Q: The target is sporulation protein YqfC from Halobacteroidaceae: MSQDREFIEELKNKFAELFEMPKDTVLDAPRISMVGNMELTLENHRGIIEYTEDQVRIRINSGQVVISGAELIIADLTKQTVNIKGQIIDISFKF

The starting nanobody, numbered sequentially along its chain, is: EVQLVESGGGVVQPGGSLRLSCVASRIDISDLDMAWYRQTPGNQRDWLATITSDDDIEYADSVKGRFTVSRDNAKNTVYLQMNSLRPEDTALYYCRDILQKYWGQGTLVTVSS

This is the structural model for those sequences.
């Protein structure tokens, strides 16, 4: 798998050069995973901007992720990961 | 008990200005990310602005350019300077630490001609 890692690293470098972006920006892209509409995990966040039971707004490297719904709770928060539970109705991005 | 107390609301004509204050007790806001919200009857609370402990600031599009958030850690206070006020800014205004789950009583702003 080391050759696959070297190939992937080269692609990330080429991608960053093409868009005039730092390599760290491409490598630290936010990742969202969900369990239905009831749980969302966002990796590589840059902090919570606002949080109510109806909306959670999260800074990311390229802008913001806005999660709207009902009974939203931040169930876990680390420097890299936020886990949100509740009734998720909408996910939008602001670049 | 930790308390955040909003003040500075009142009645003002359209185009006028108000400065709201949010004074904290029993906690030190210097390490907190603080936010302003507002609410009209029958509606959800609307996020307006956030100022982080590092003084990074974000505004909702509806108030950008008209409202300015600031903090004075020595006075343990967050401010919201509201300019160019419009009737639609009439609301009950709240401040809080963004991670807290409770709300204070707020301060009422009425913009009417």
């Amino acid at each position: 798998m080391s050759q696959d890692r070297e190939f992937i690293e080269e692609l990330k470098n080429k991608f960053a050069e093409l868009f005039e972006m730092p390599k760290d920006t491409v490598l630290d892209a936010p990742r969202i995973s969900m369990v239905g509409n009831m749980e969302l995990t966002l990796e590589n966040h840059r902090g919570i901007i606002e949080y109510t039971e109806d909306q959670v707004r999260i800074r990311i490297n390229s802008g913001q992720v806005v999660i709207s719904g009902a009974e939203l709770i931040i169930a876990d928060l680390t420097k890299q990961t936020v886990n949100i539970k509740g009734q998720i109705i909408d996910i939008s991005f602001k670049f | 008990e930790v308390q955040l107390v909003e003040s500075g609301g009142g009645v003002v004509q359209p185009g006028g200005s108000l400065r709201l204050s949010c004074v904290a007790s029993r906690i030190d806001i210097s390490d907190l990310d603080m936010a302003w919200y507002r609410q009209t009857p029958g509606n959800q609370r609307d996020w307006l602005a956030t100022i982080t402990s590092d003084d990074d600031i974000e505004y909702a599009d509806s108030v950008k350019g008209r409202f300015t958030v600031s903090r004075d850690n020595a006075k343990n206070t967050v401010y919201l300077q509201m300019n160019s006020l419009r009737p639609e800014d009439t609301a009950l205004y709240y401040c809080r630490d963004i991670l807290q789950k409770y709300w204070g009583q707020g301060t009422l702003v009425t913009v009417s001609s």

A: Every structure and effect described here comes from a model's prediction of the interface, not from measurement.

Q: The first variant pairs E58Q in CDR2 with I98L in CDR3. E58 contacts target I49, forms a salt bridge with R59 and hydrogen-bonds to Q64, while I98 rests against target I48 and I49. What happens?

A: It ranks far worse than the starting parent sequence and has no reliable pose. Losing the salt bridge may matter, but the substitutions cannot be separated.

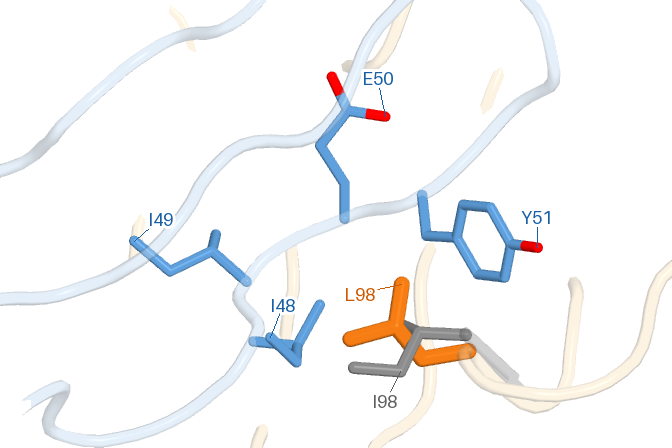
I98L overlaid on the parent's pose near target I48 through Y51, with the old side chain gray, the new one orange and target residues blue. In every panel, a dashed line is a polar contact in that particular model; the text follows the consensus of the predictions, so the two can differ.

Q: What about D33N in CDR1, where the aspartate only grazes target I48?

A: Predicted binding is weaker. N33 hydrogen-bonds to the target's I48 backbone and binder K101 reaches target Y51, but framework Y37 loses its hydrogen bonds to target E50 and Y51. Those losses may outweigh the gains.

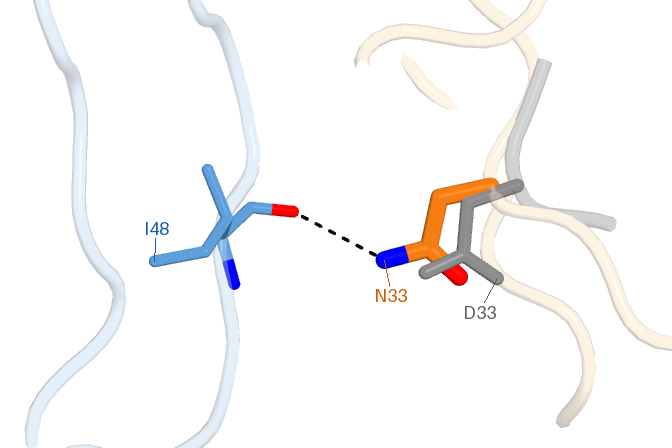
D33N beside target I48.

Q: And D33N together with L99V? In CDR3, L99 makes only glancing contact with target Y51, I74 and L77.

A: This ranks better and becomes the parent sequence. V99 nestles against target I48 and L77, and N33 adds contact with G47 and I48 to its backbone bond. Binder T52 and D54 engage target R46, although Y37 again loses its bonds. Since D33N alone ranks worse, valine makes the difference here, perhaps by letting the loops settle closer.

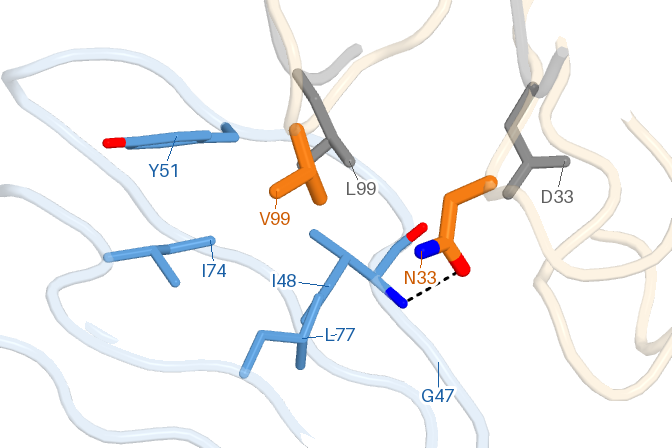
L99V and D33N with target G47, I48, Y51, I74 and L77.

Q: Next come T50R and D56N in CDR2. T50 touches target I49 and hydrogen-bonds to its backbone, and D56 forms salt bridges with target R46 and R59.

A: The variant ranks far worse, and its placement is uncertain. Adding a positive charge and removing a negative one plausibly suits these arginines poorly, and R50 may also be too bulky.

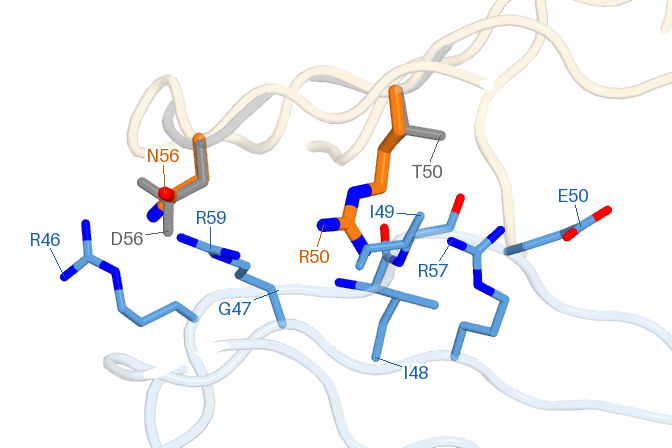
D56N and T50R overlaid on the parent's pose near target R46, I49 and R59.

Q: How does T50G fare, replacing that same contact with target I49?

A: Predicted binding is much weaker, with no dependable pose. Glycine adds neither charge nor bulk, so threonine's own hydroxyl and compact shape probably matter.

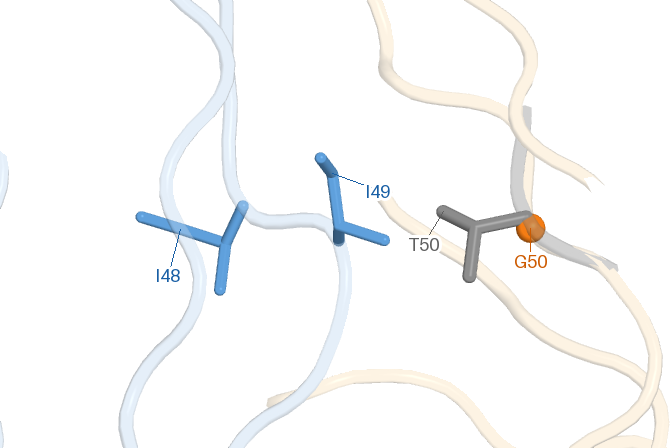
T50G overlaid on the parent's pose beside target I48 and I49.

Q: Take T52D with I98V. In CDR2, T52 hydrogen-bonds to the target's R46 backbone and touches G47, while I98 now lies against target E50 and Y51.

A: The pair ranks far worse. D52 merely brushes target R59, and binder D54 and D56 lose interactions with R46. V98 still contacts target I48, I49 and E50. The loosened hold on R46 suggests T52D is responsible, though it is not isolated.

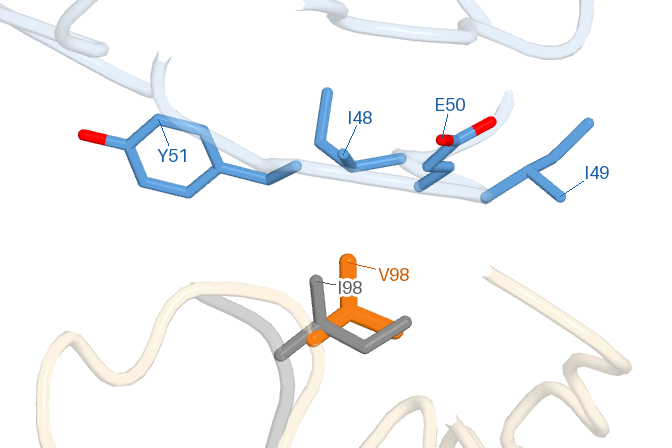
I98V with target I48, I49, E50 and Y51.

Q: What does D54F do in CDR2, where the aspartate leans on target R46?

A: It strengthens predicted binding and is carried forward. F54 spreads across target H45, R46 and K79. An aromatic ring can lie along histidine and the long stems of basic side chains, probably covering more surface than aspartate does.

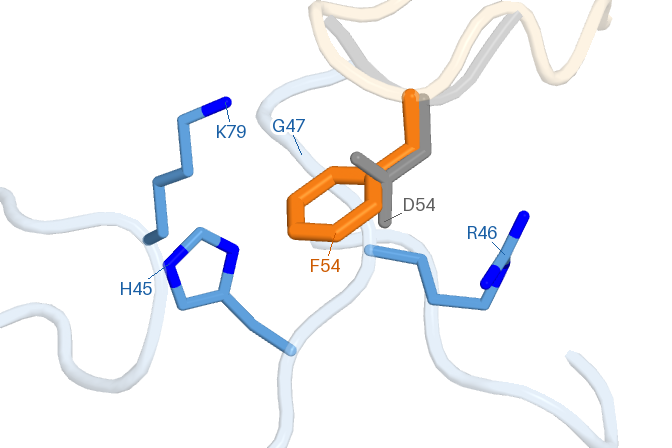
D54F with target H45, R46, G47 and K79.

Q: Consider N33L with S53E. N33 touches target G47 and I48 and bonds to the I48 backbone; S53, in CDR2, only skims G47.

A: This ranks far worse, without a trustworthy pose. Leucine's side chain cannot make the hydrogen bond, a possible cause, though the glutamate could contribute.

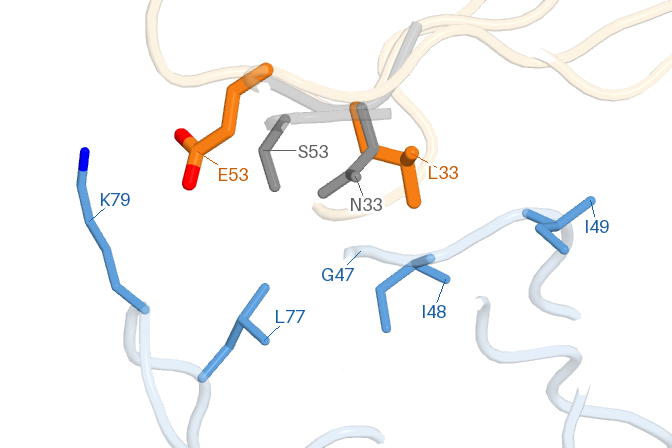
N33L and S53E overlaid on the parent's pose near target G47, I48, L77 and K79.

Q: And N33T, at the same site beside target G47 and I48?

A: Predicted binding is far weaker. T33 keeps the backbone hydrogen bond but loses the close fit against both residues, and binder F54 leaves target H45. The bond alone appears insufficient without asparagine's shape.

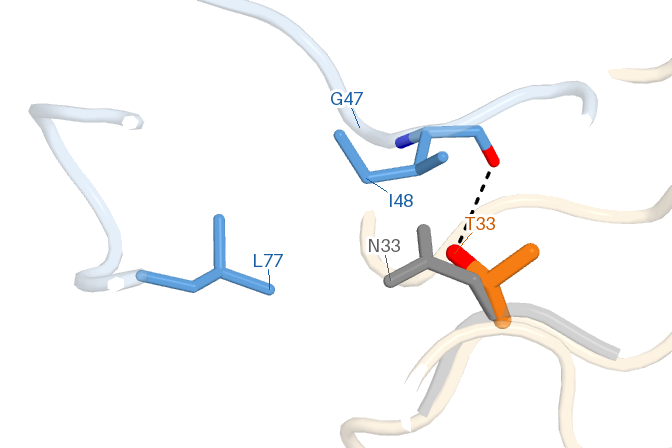
N33T with target G47, I48 and L77.

Q: Another variant combines F54Y and D56E. F54 covers target H45, R46 and K79, and D56 pairs with both R46 and R59.

A: It ranks far worse. Y54 stays against target R46 and hydrogen-bonds to the K79 backbone, but loses H45. E56 retains only the R59 salt bridge. Both substitutions are conservative, yet the extra reach of either may spoil a close fit.

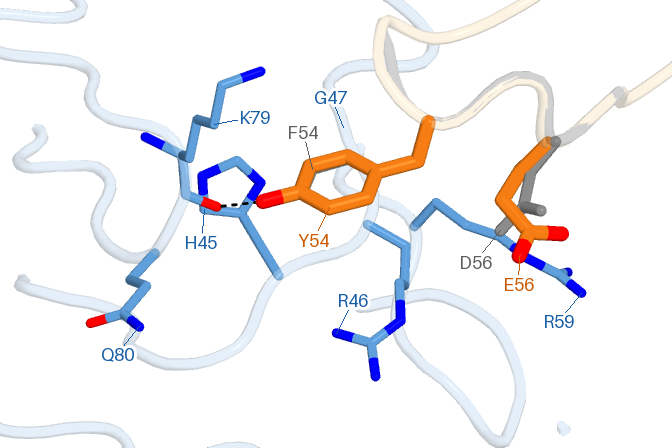
F54Y and D56E with target H45, R46, R59 and K79.

Q: What about I98V with K101G, both in CDR3? I98 contacts target I48, E50 and Y51, and K101 lies against Y51.

A: The variant ranks better and is the new parent sequence. V98 keeps target I48 and E50, while G101 makes no lasting contact. Binder Y37 regains its hydrogen bond to target E50, and E58 sits closer to R59. Trimming CDR3 may let the rest seat better, but neither substitution can be credited alone.

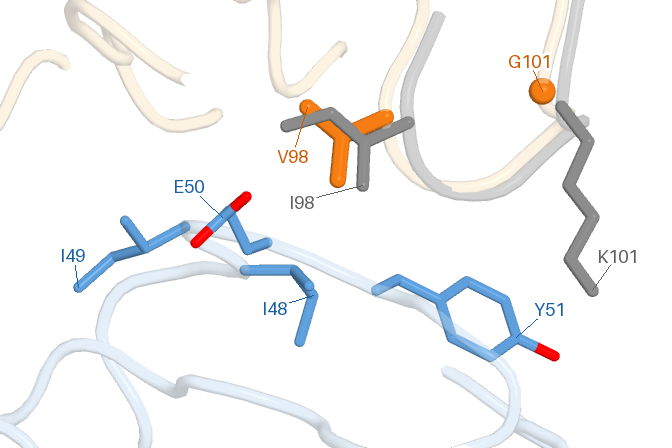
I98V and K101G with target I48 through Y51.

Q: Now F54K joins E58Q. F54 rests on target H45, R46 and K79, and E58 engages I49, R59 and Q64.

A: Predicted binding is much weaker, and no clear pose emerges. Lysine would face a basic patch while glutamine gives up a salt bridge, so both are plausible causes.

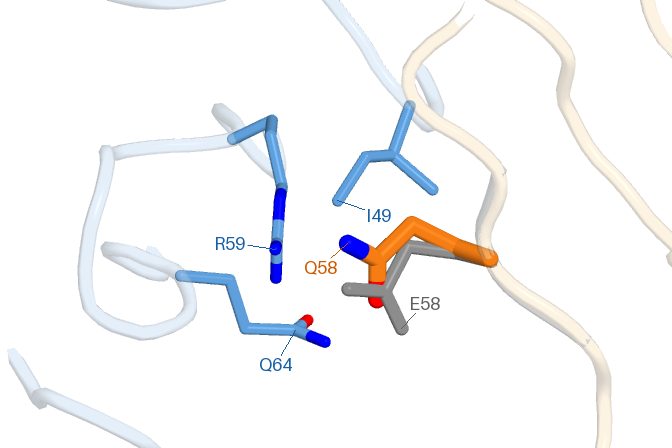
E58Q overlaid on the parent's pose near target I49, R59 and Q64.

Q: How about T52S with F54D? T52 holds the target's R46 backbone and touches G47, next to the patch under F54.

A: This ranks far worse. Neither new residue keeps a stable contact, and binder N33 and D56 lose some of theirs. Without the ring and threonine's methyl group, CDR2 seems to drift from the target loop.

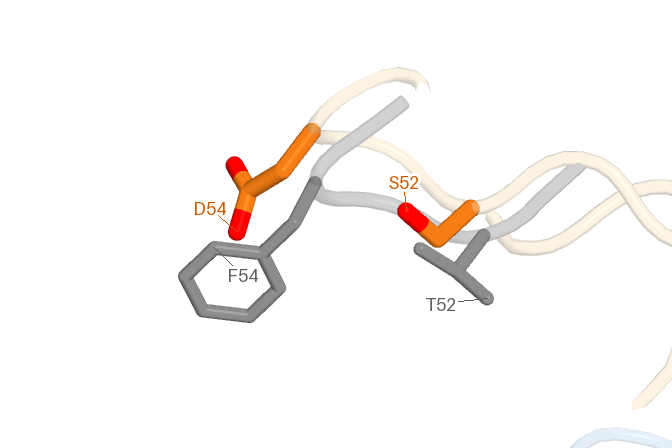
F54D and T52S, with the parent overlaid on the variant's pose and no target residue near enough to draw.

Q: Then there is D56A with R96V. D56 bridges target R46 and R59, while R96 in CDR3 hardly reaches target Y51.

A: The result ranks far worse and cannot be placed reliably. Losing the salt bridges is the likelier explanation, although R96 might support the binder's own loop.

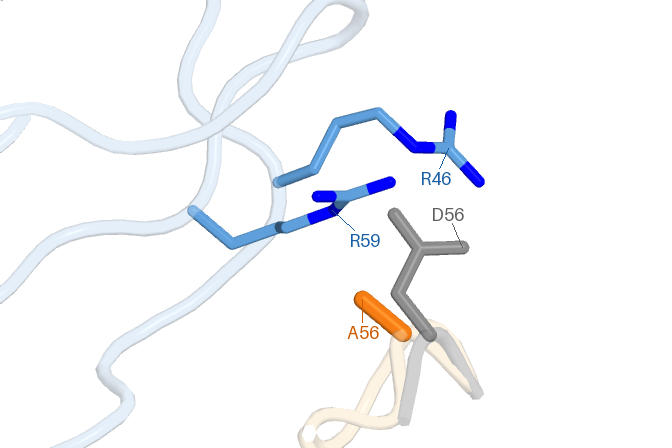
D56A overlaid on the parent's pose beside target R46 and R59.

Q: What of N33F with F54Y? N33 sits at target G47 and I48, and F54 at H45, R46 and K79.

A: Predicted binding is far weaker. F33 touches both target residues but lacks the backbone bond, and Y54 again loses H45 while bonding to the K79 backbone. Binder T52 also loses its bond to target R46. Position 33 may need fit and hydrogen bonding together, though tyrosine could share the blame.

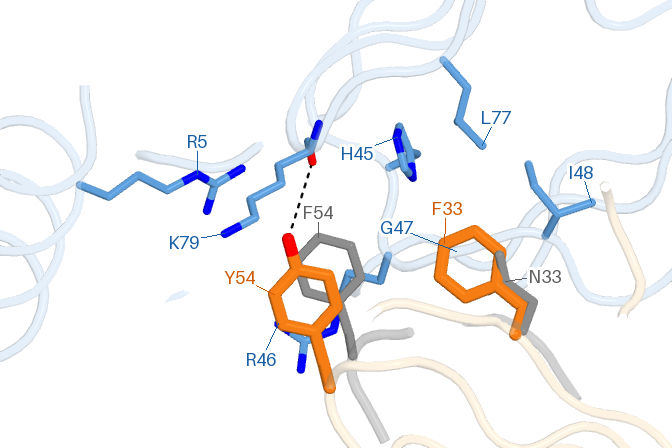
F54Y and N33F with target H45, R46, G47, I48 and K79.

Q: How does V98W do, where valine meets target I48 and E50?

A: It ranks far worse. W98 touches target I49, E50 and Y51 and hydrogen-bonds to the I49 backbone, but leaves I48, and binder E58 fits less closely against R59. The added contacts do not explain the result; the large ring may shift the binder.

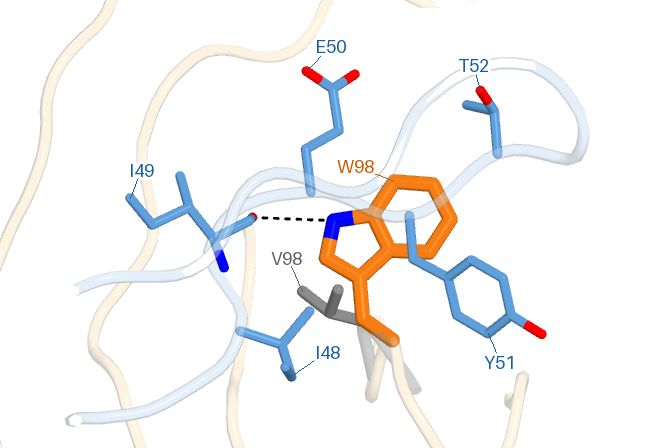
V98W with target I48 through T52.

Q: And V98R, facing the same target I48 and E50?

A: Predicted binding is much weaker, with no convincing pose. Although target E50 offers an opposite charge, the site seems to prefer a compact hydrophobic side chain.

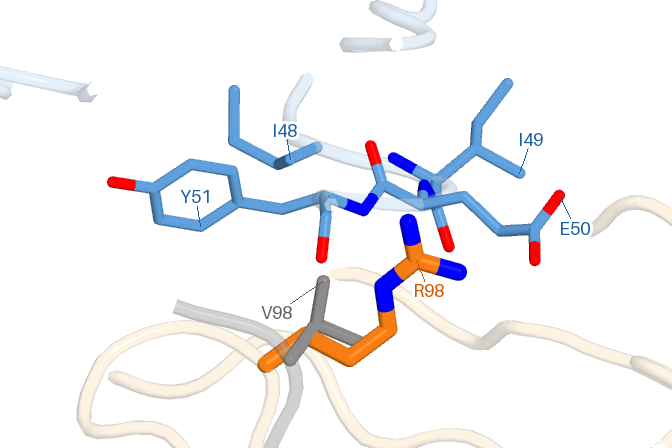
V98R overlaid on the parent's pose near target I48 through Y51.

Q: What about S53E with E58D? S53 skims target G47, and E58 contacts I49, R59 and Q64.

A: It ranks about the same, so the parent sequence stays. D58 keeps target I49 and the R59 salt bridge but loses Q64, while E53 only brushes its surroundings. Unless the effects cancel, charge at 58 matters more than the Q64 bond, and N33L is the likelier problem in the earlier S53E pairing.

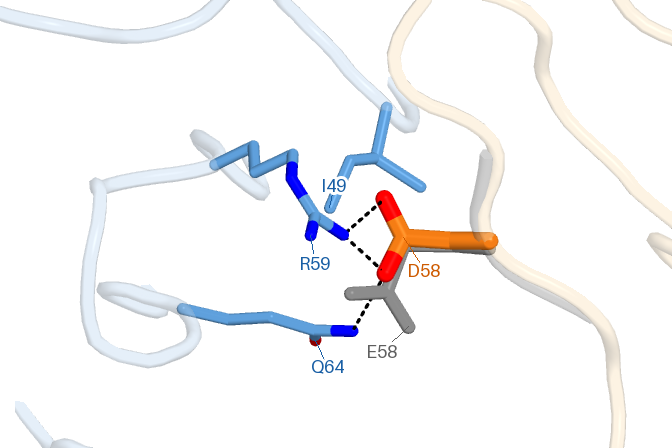
E58D with target I49, R59 and Q64.

Q: Which design ranks best overall?

A: The one carrying D33N, D54F, I98V, L99V and K101G ranks far better than the start and has a confidently predicted interface. Its sequence is: EVQLVESGGGVVQPGGSLRLSCVASRIDISDLNMAWYRQTPGNQRDWLATITSFDDIEYADSVKGRFTVSRDNAKNTVYLQMNSLRPEDTALYYCRDVVQGYWGQGTLVTVSS

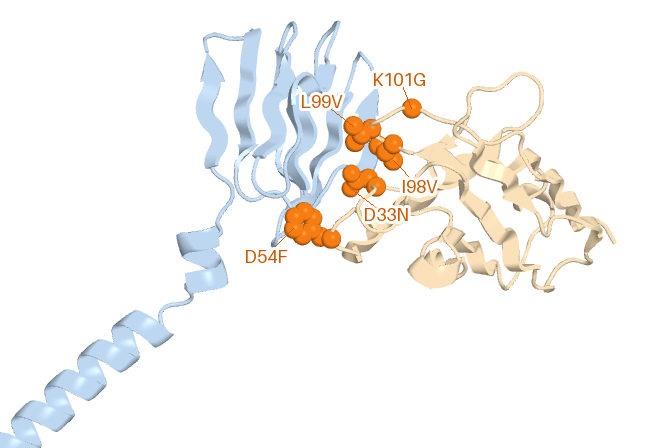
The final complex, with the target pale blue, the binder pale orange and side chains that differ from the start as orange spheres.

Q: What does this target want from a binder?

A: The predictions favor a close fit along the target's H45 to E50 stretch. Binder N33, T50 and T52 supply compact polar side chains that hydrogen-bond to the backbone of target I48, I49 and R46, respectively, with asparagine helping only alongside V99. Phenylalanine at 54 covers target H45, R46 and K79. Aspartate at 56 pairs with target R46 and R59, and glutamate or possibly aspartate at 58 pairs with R59. Valines at 98 and 99 fit around target I48, accompanied by glycine at 101. Framework W47 lies against target I49, E50 and R57, and Y37 bonds to E50, though neither is varied.

The predictions disfavor glycine at 50, threonine at 33, and tryptophan or arginine at 98. Paired substitutions also caution, less directly, against neutralizing 56 or 58, lengthening 56, adding positive charge to CDR2, placing hydrophobic residues at 33, and replacing T52 or F54 even with close relatives.